# Substitutions in a minibinder against a transposase InsH N-terminal domain-containing protein

The target is a transposase InsH N-terminal domain-containing protein from Bacillota.

Target sequence: MYVKKDREAQRQMKIICIEELVPHDHLLRLIDQSIHFDFIYDEVKGLYSELEWGKPGIDPVSLFKIVFIQHLYGIRSMRQTIKDIEVNMAYRWFIGYDLGESILTTYV

Starting binder sequence: DKFEELMSQLSKVTKKYVKEILDTFEEIQEVKEEDGEDKEEKKKELQKELRKIIKEMIKELIEVLKKNQ

Predicted starting complex, target first:
Amino acid sequence: MYVKKDREAQRQMKIICIEELVPHDHLLRLIDQSIHFDFIYDEVKGLYSELEWGKPGIDPVSLFKIVFIQHLYGIRSMRQTIKDIEVNMAYRWFIGYDLGESILTTYV
Amino acid sequence: DKFEELMSQLSKVTKKYVKEILDTFEEIQEVKEEDGEDKEEKKKELQKELRKIIKEMIKELIEVLKKNQ
């Protein structure tokens, strides 16, 4: 016996925390624990001060994590990687973007 | 256009290191499954190696960022 899925619930507004939606044994959580990407801020600190005159800067940790996701999951292009991240809550959690936060409009 | 070019250059650099990063990460996961009393020290050495590989990658990524300013 099975229960038929009803898509009407998908149209209802819900209060959801992204932190609660990603299991603690998810691969991206394990990687984040092993690497501790915060050291990237120290490595790029002087470079970003040189760049701020010309444009708003992307969070450098988020930038590296986006590219890392491409190769971790074997995604065929950067364009597809960004599209996949926009609809994947574990990817958004990993790069530090909230569920509704736009990834592309910040840098166009 | 400029963003896509930057991301493409960053992706090319990251591709050079990704195999080593994943191999080292897998070794860390294998040590966690062992029963040995020295697994904590082994894990620390693997984490140190992993961060070294990523630091080398970061040095190249910084050069890409410098070129695009």
């Amino acid at each position: 016996m099975y229960v038929k899925k009803d898509r009407e619930a998908q149209r209802q507004m819900k209060i959801i925390c992204i932190e609660e939606l990603v299991p603690h044994d998810h691969l991206l959580r394990l990687i984040d624990q092993s690497i501790h990407f915060d050291f990237i801020y120290d490595e790029v600190k002087g470079l970003y001060s040189e760049l701020e005159w010309g444009k708003p800067g992307i969070d450098p940790v988020s930038l590296f994590k986006i590219v890392f996701i491409q190769h971790l999951y074997g995604i065929r292009s950067m364009r597809q990687t960004i599209k996949d991240i926009e609809v994947n809550m574990a990817y958004r959690w990993f790069i530090g973007y909230d569920l509704g936060e736009s990834i592309l409009t910040t840098y166009v | 256009d400029k963003f896509e070019e930057l991301m493409s250059q960053l992706s090319k650099v990251t591709k050079k290191y990704v195999k080593e990063i994943l191999d080292t990460f897998e070794e860390i996961q294998e040590v966690k499954e062992e029963d040995g009393e020295d697994k904590e020290e082994k894990k620390k050495e693997l984490q140190k190696e992993l961060r070294k590989i990523i630091k080398e990658m970061i040095k190249e990524l910084i050069e890409v960022l410098k070129k695009n300013q």

All structures and binding effects described here are predicted by computation, not measured.

## Phe25 to Met

With Phe25 to Met, the binder is predicted to bind the target less avidly. From helix 2, Phe25 rests against target Leu27, Leu30, Ile31 and Ser34, whereas methionine keeps only Ile31 and adds Ile35. A broad ring probably covers this largely hydrophobic patch better than a flexible chain. The starting design remains the parent sequence, on which the next mutant is built.

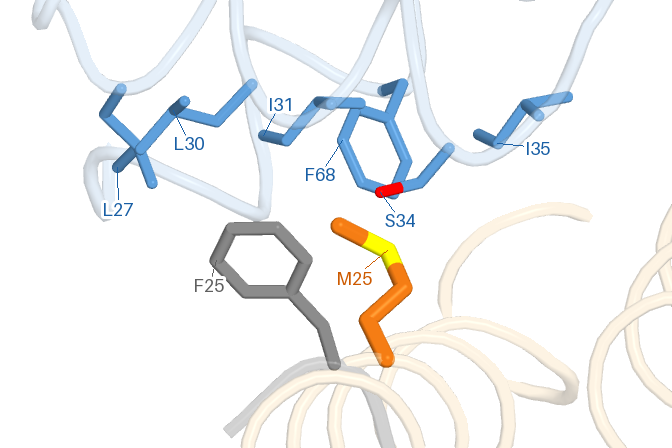
Phe25 to Met, with the old side chain gray, the new one orange and target residues, including Leu27, Leu30 and Ile31, blue. Dashes in these pictures mark polar contacts in a single prediction; the discussion ignores those that don't recur across predictions.

## Thr14 to Ile and Ile62 to His

This mutant combines Thr14 to Ile with Ile62 to His, and modeled binding is severely impaired. In the parent sequence, loop residue Thr14 touches target Val67 and His71, while Ile62 in helix 3 meets target Glu43, Val44 and Leu47. The mutant cannot be placed reliably on the target. Losing a hydroxyl near His71 or bringing a polar ring against Leu47 could each be costly.

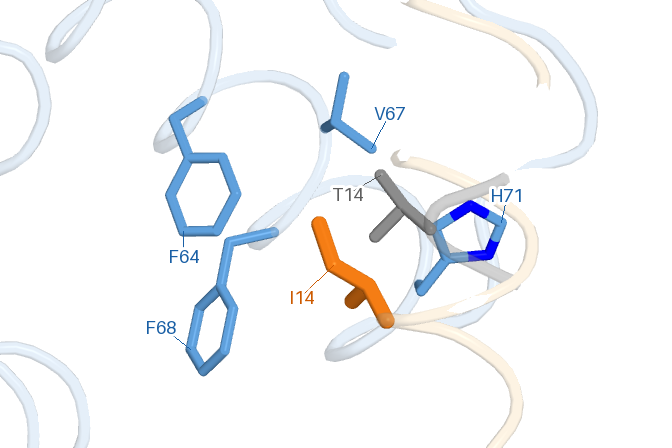
Thr14 to Ile near target Val67 and His71.

## Leu10 to Ile and Leu22 to Asp

Changing Leu10 to Ile and Leu22 to Asp seems to hurt predicted binding badly. Leu10 in helix 1 only grazes target Val67, and Leu22 in helix 2 lies against target Leu72. No dependable binding arrangement emerges for the mutant. A charge against Leu72 is the likelier problem, although neither substitution is tested alone.

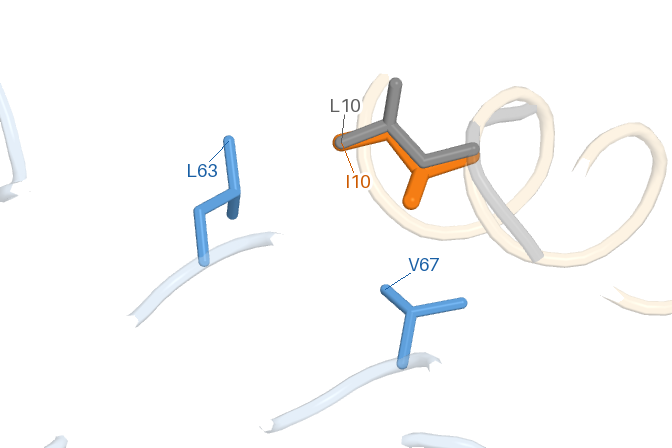
Leu10 to Ile, superimposed on the earlier design's pose, with target Leu63 and Val67.

## Met7 to Arg and Leu61 to Phe

For the Met7 to Arg and Leu61 to Phe mutant, predicted affinity falls far below that of the parent sequence. Met7 in helix 1 contacts target Leu63 and Met78, and Leu61 in helix 3 contacts target Phe64. The new complex is too uncertain to interpret, but a buried charge or crowding against Phe64 is plausible.

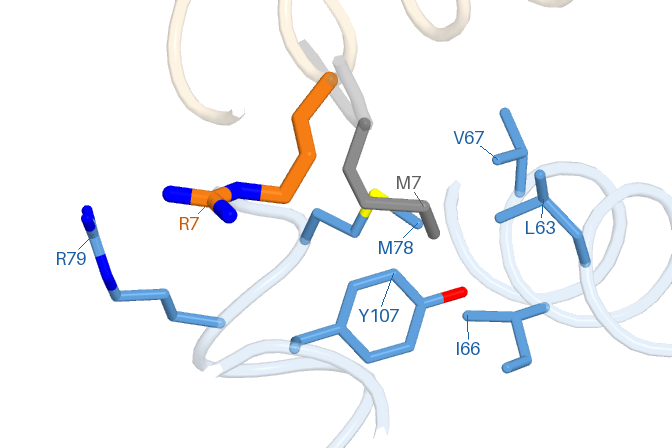
Met7 to Arg among target Leu63, Ile66, Met78 and Arg79.

## Leu50 to Ile and Leu65 to Met

With Leu50 to Ile and Leu65 to Met, both in helix 3, the binder is expected to bind far more avidly. Ile50 keeps the contact with target Ile35, and position 65 trades glancing contacts with target Leu47 and Leu51 for one with Trp53. Farther away, binder Phe3 gains target Ile58, Leu63 and Ile103, though some other contacts lapse. The modest local changes hardly explain the gain, which may reflect better seating of the helices. This mutant becomes the parent sequence.

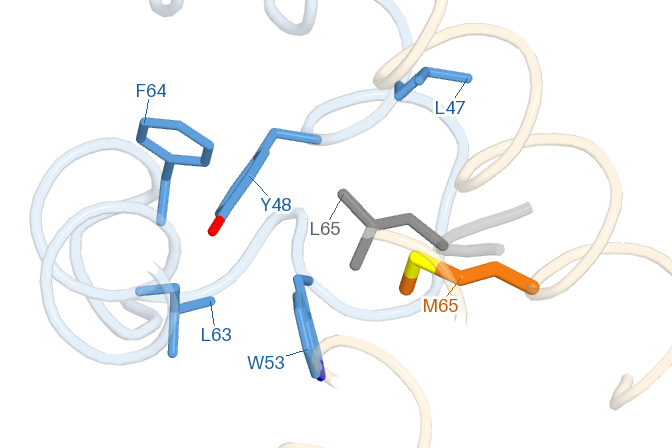
Leu65 to Met near target Leu47, Trp53 and Leu63.

## Lys15 to Pro

The substitution modeled here is Lys15 to Pro, and it appears to enhance binding. Both residues lie against target His71. With proline, binder Thr14 gains a hydrogen bond to that histidine, Leu10 reaches target Leu63 and Ile54 reaches target Phe37, while Phe3 gives up target Leu63 and Ile103. Proline often suits the start of a helix, and here at the start of helix 2 it may steady the adjoining loop. Pro15 is carried forward.

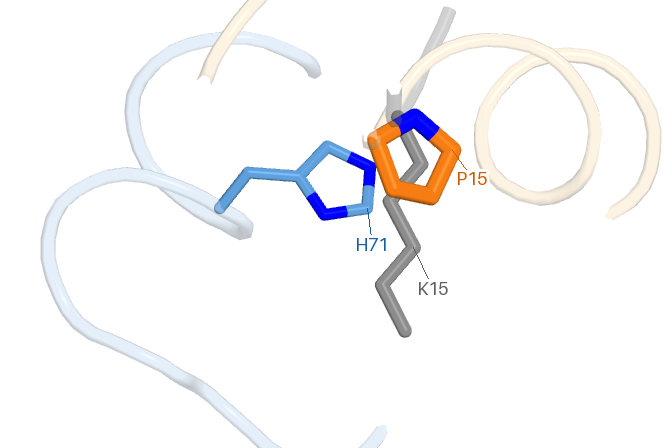
Lys15 to Pro beside target His71.

## Ile28 to Leu

The Ile28 to Leu change seems to do almost nothing to predicted binding. Either isomer only brushes target Ser34 from helix 2, suggesting a peripheral position. A new hydrogen bond from binder Lys32 to that serine brings no evident benefit, and the parent sequence stands.

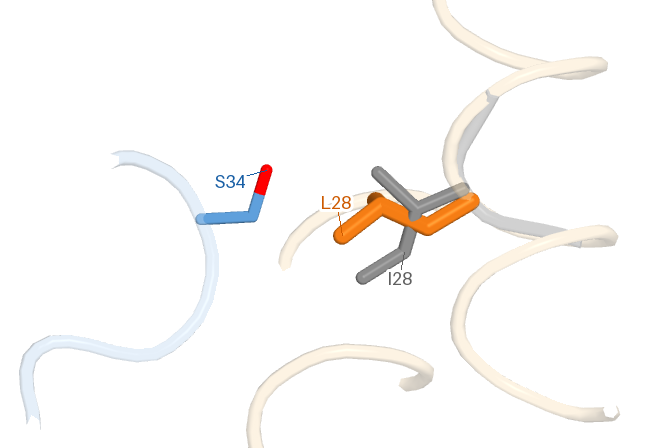
Ile28 to Leu beside target Ser34.

## Pro15 to Tyr and Ile50 to Tyr

For the Pro15 to Tyr and Ile50 to Tyr mutant, computed affinity stays about level. Tyr15 still meets target His71. Tyr50 retains target Ile35 and adds hydrogen bonds to the target backbone at Ser34 and His36, but binder Ile54 loses target Phe37 and Phe64. Gains and losses may cancel, and neither substitution is kept.

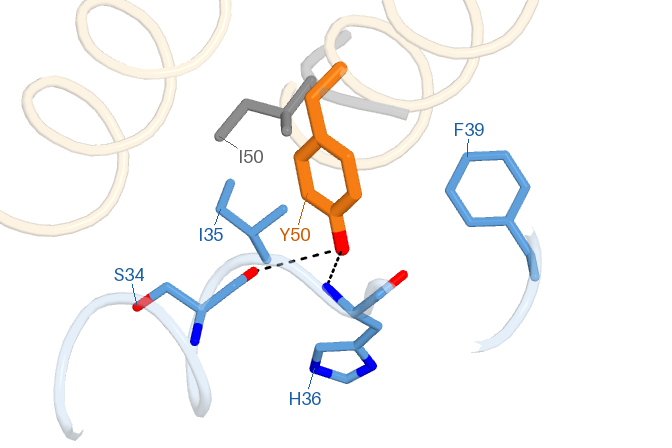
Ile50 to Tyr with target Ser34, Ile35, His36 and Phe39.

## Ser8 to Asn and Gln69 to Leu

With Ser8 to Asn and Gln69 to Leu, the binder is predicted to bind much less avidly. Position 8 in helix 1 skims target Met78 either way. The terminal Gln69 lies against target Leu51 and Trp53, whereas leucine finds no lasting partner. Release of the chain end may explain the drop, though Asn8 could contribute.

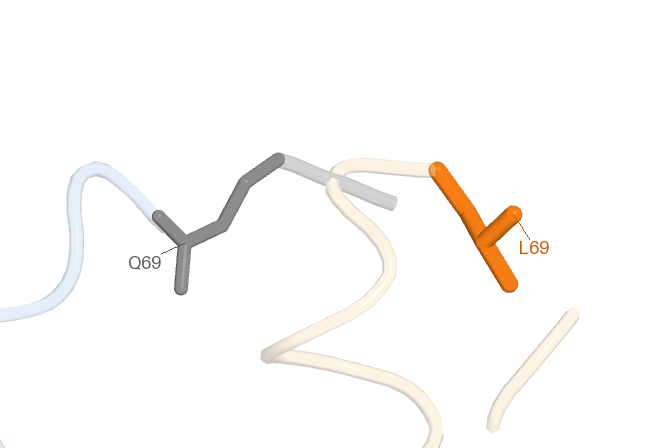
Gln69 to Leu, with the old binder superimposed on the new pose and no target residue near enough to draw.

## Gln47 to Leu and Lys55 to Leu

Modeled together, Gln47 to Leu and Lys55 to Leu appear to impair binding greatly. In helix 3, Leu47 touches target Ile35 but cannot make glutamine's hydrogen bond to the backbone of target Ser34. Leu55 stays against target Phe39 and Glu43 but lacks lysine's salt bridge to the glutamate. Nonpolar contact seems a poor replacement for one or both polar links.

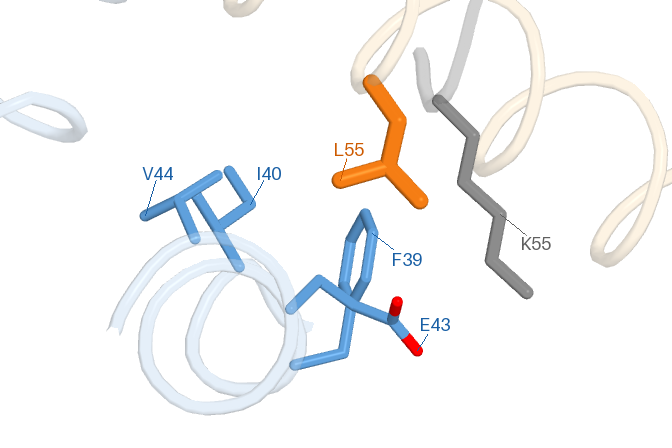
Lys55 to Leu near target Phe39 and Glu43.

## Gln29 to Lys and Lys66 to Tyr

Changing Gln29 to Lys and Lys66 to Tyr hurts predicted binding sharply. Position 29 in helix 2 loses its light touch on target Leu30 and Ser34, while position 66 in helix 3 stays on target Leu51. Binder Leu22 also leaves target Phe68. These small differences do not account for so large a loss.

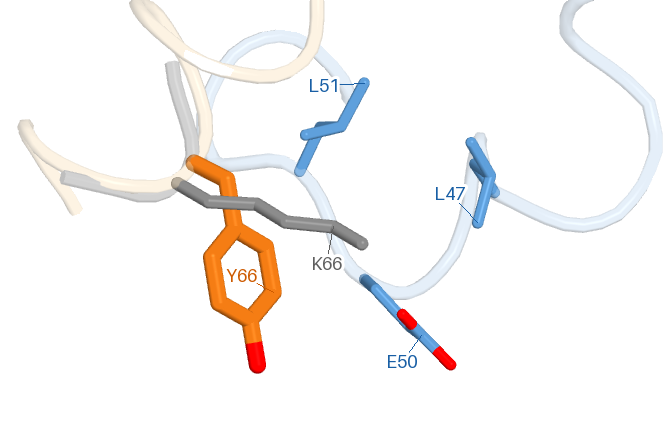
Lys66 to Tyr with target Leu47, Glu50 and Leu51.

## Lys2 to Leu and Arg51 to Glu

For the Lys2 to Leu and Arg51 to Glu mutant, predicted affinity falls. Leu2 gives the start of helix 1 a new contact with target Trp53, and Glu51 in helix 3 meets target Phe39 as arginine does. However, binder Met7 loses target Ile66, and Ser11 loses its backbone hydrogen bond to target His71. These indirect losses, or the charge reversal, may outweigh the added contact.

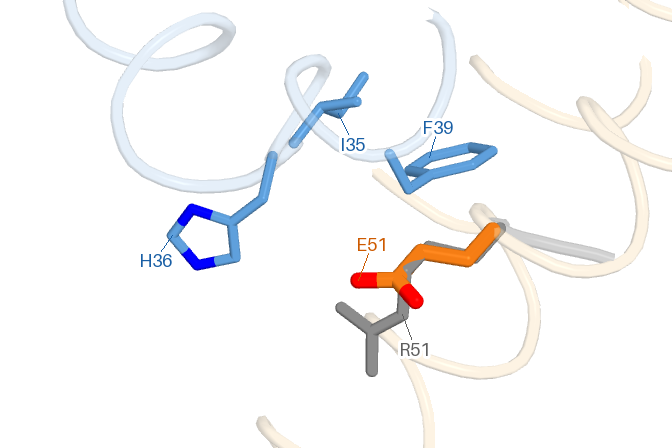
Arg51 to Glu near target Ile35, His36 and Phe39.

## Val18 to Thr

With Val18 to Thr, the modeled binder may well bind less avidly. Threonine has much the same shape as valine and keeps this helix 2 position against target Phe68 and His71, but its hydroxyl probably suits the nonpolar Phe68 poorly. Binder Ser11 also loses its side-chain hydrogen bonds to target Gln70 and His71. Val18 stays.

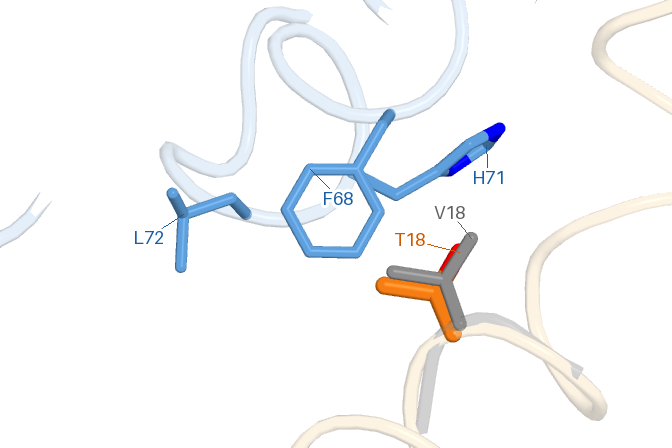
Val18 to Thr with target Phe68, His71 and Leu72.

## Thr14 to Ile

Thr14 to Ile is now modeled alone, and it appears to impair binding. Isoleucine keeps target Val67 and adds Phe64, but forfeits the hydrogen bond to target His71. Binder Met7 also slips off target Ile66. The loop seems to favor a small polar residue over extra hydrophobic bulk, and the parent sequence is unchanged.

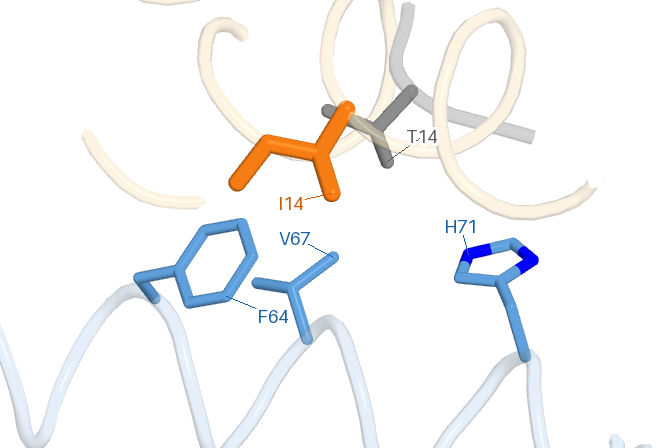
Thr14 to Ile among target Phe64, Val67 and His71.

## Glu4 to Arg and Val18 to Gln

Changing Glu4 to Arg and Val18 to Gln seems to hurt computed binding a great deal. Glu4 in helix 1 forms a salt bridge with target Arg79, whereas the like-charged Arg4 holds no stable contact. Gln18 leaves target Phe68 and His71 for Leu72, hydrogen bonding to its backbone, and the binder sits differently. Charge repulsion and polarity at a hydrophobic site may both contribute.

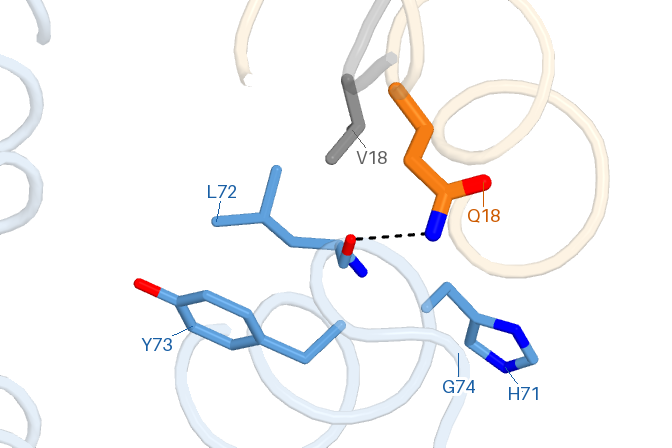
Val18 to Gln near target His71, Leu72 and Tyr73, with the old binder superimposed on the new pose.

## Ser11 to Gly and Thr14 to Ser

For the Ser11 to Gly and Thr14 to Ser mutant, predicted affinity rises. Gly11, late in helix 1, gives up serine's side-chain hydrogen bonds to target Gln70 and His71 but keeps the backbone bond to His71. Ser14 loses target Val67 and now only grazes His71 without bonding to it. Elsewhere, binder Gln29 bonds to target Ser34, and binder Ile58 gains target Phe64. The local contacts do not explain the improvement, though smaller residues may let the binder settle better. Both substitutions enter the parent sequence.

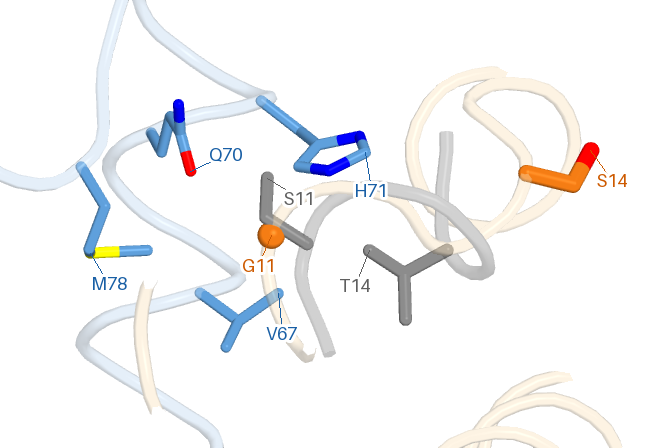
Ser11 to Gly and Thr14 to Ser with target Val67, Gln70 and His71.

## Met7 to Tyr and Arg51 to Gly

With Met7 to Tyr and Arg51 to Gly, the binder is expected to bind far less avidly. Met7 nestles among target Leu63, Ile66, Met78 and Ile82, of which tyrosine keeps only Met78. Gly51 loses target Phe39, the binder shifts, and Gly11 no longer bonds to target His71. The rigid ring may fit the pocket poorly, and glycine may loosen helix 3.

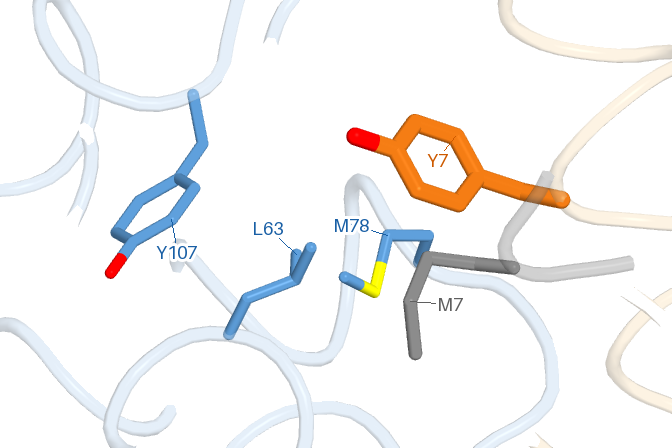
Met7 to Tyr near target Leu63, Met78 and Tyr107, with the old binder superimposed on the new pose.

## Met7 to Gln and Ile58 to Met

The pair modeled here, Met7 to Gln and Ile58 to Met, appears to leave binding largely unaffected. Gln7 keeps target Met78 and Ile82 but exchanges Leu63 and Ile66 for Arg79. In helix 3, Met58 retains target Ile40 and Phe64 and adds Val44. A flexible, uncharged chain may be tolerable at position 7, or Met58 may offset its cost. Neither is carried forward.

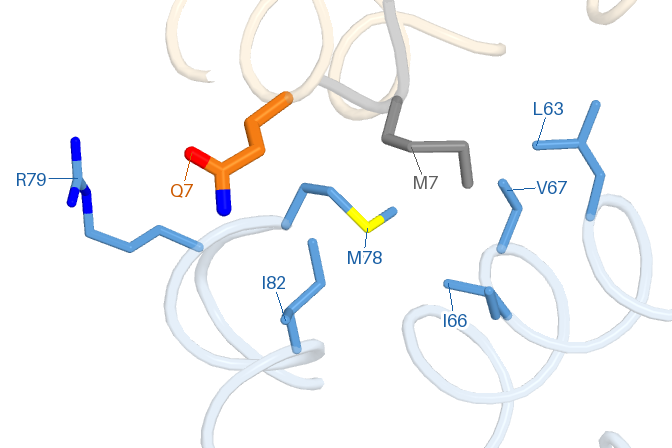
Met7 to Gln among target Leu63, Ile66, Met78, Arg79 and Ile82.

## Leu6 to Tyr and Phe25 to Tyr

Changing Leu6 to Tyr and Phe25 to Tyr makes little difference to predicted binding. In helix 1, Tyr6 brushes target Trp53 and Leu63, where leucine has no consistent contact. Tyr25 loses target Leu27 but still covers Leu30, Ile31 and Ser34, which fits a preference for a ring there. The parent sequence is retained.

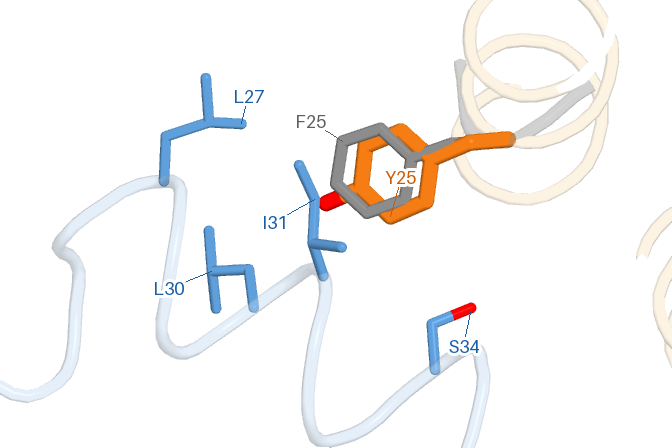
Phe25 to Tyr with target Leu27, Leu30, Ile31 and Ser34.

## Resulting sequence

The best design carries Ser11 to Gly, Thr14 to Ser, Lys15 to Pro, Leu50 to Ile and Leu65 to Met. It is predicted to bind far better than the starting design, through a confidently modeled interface.

Final binder sequence: DKFEELMSQLGKVSPKYVKEILDTFEEIQEVKEEDGEDKEEKKKELQKEIRKIIKEMIKELIEVMKKNQ

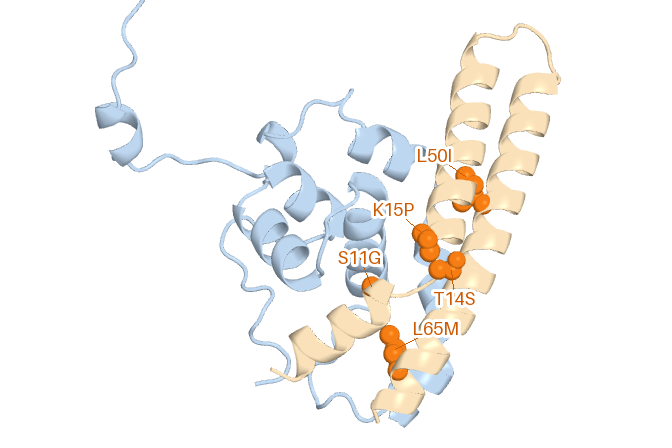
The final complex, with the target pale blue, the binder pale orange and side chains that differ from the start as orange spheres.

## What the target wants from a binder

The predictions favor a hydrophobic face spread over all three helices. Helix 1 offers Phe3 to target Ile58, Leu104 and Tyr107, and a flexible, uncharged residue at position 7 to the pocket around target Met78. Helix 2 does best with nonpolar Val18 and Leu22 near target Phe68 and Leu72, and an aromatic ring at position 25. In helix 3, Ile50, Ile54, Met57, Ile58, Leu61, Ile62 and Met65 cover a surface that includes target Ile35, Phe39, Leu47 and Phe64.

The models also favor keeping the polar links from binder Glu4 to target Arg79, Lys55 to target Glu43, Gln47 and Gln69 to the target backbone, and the backbone at position 11 to target His71. Near that histidine, they prefer small residues at binder positions 11 and 14, followed by proline. Of the retained substitutions, only Pro15 shows its benefit alone.

Single substitutions argue against methionine at 25, threonine at 18 and isoleucine at 14. Paired ones suggest, less firmly, avoiding charge at 7 or 22, rings at 7, 61 or 62, glutamate or glycine at 51, and leucine in place of the polar residues at 47, 55 or 69.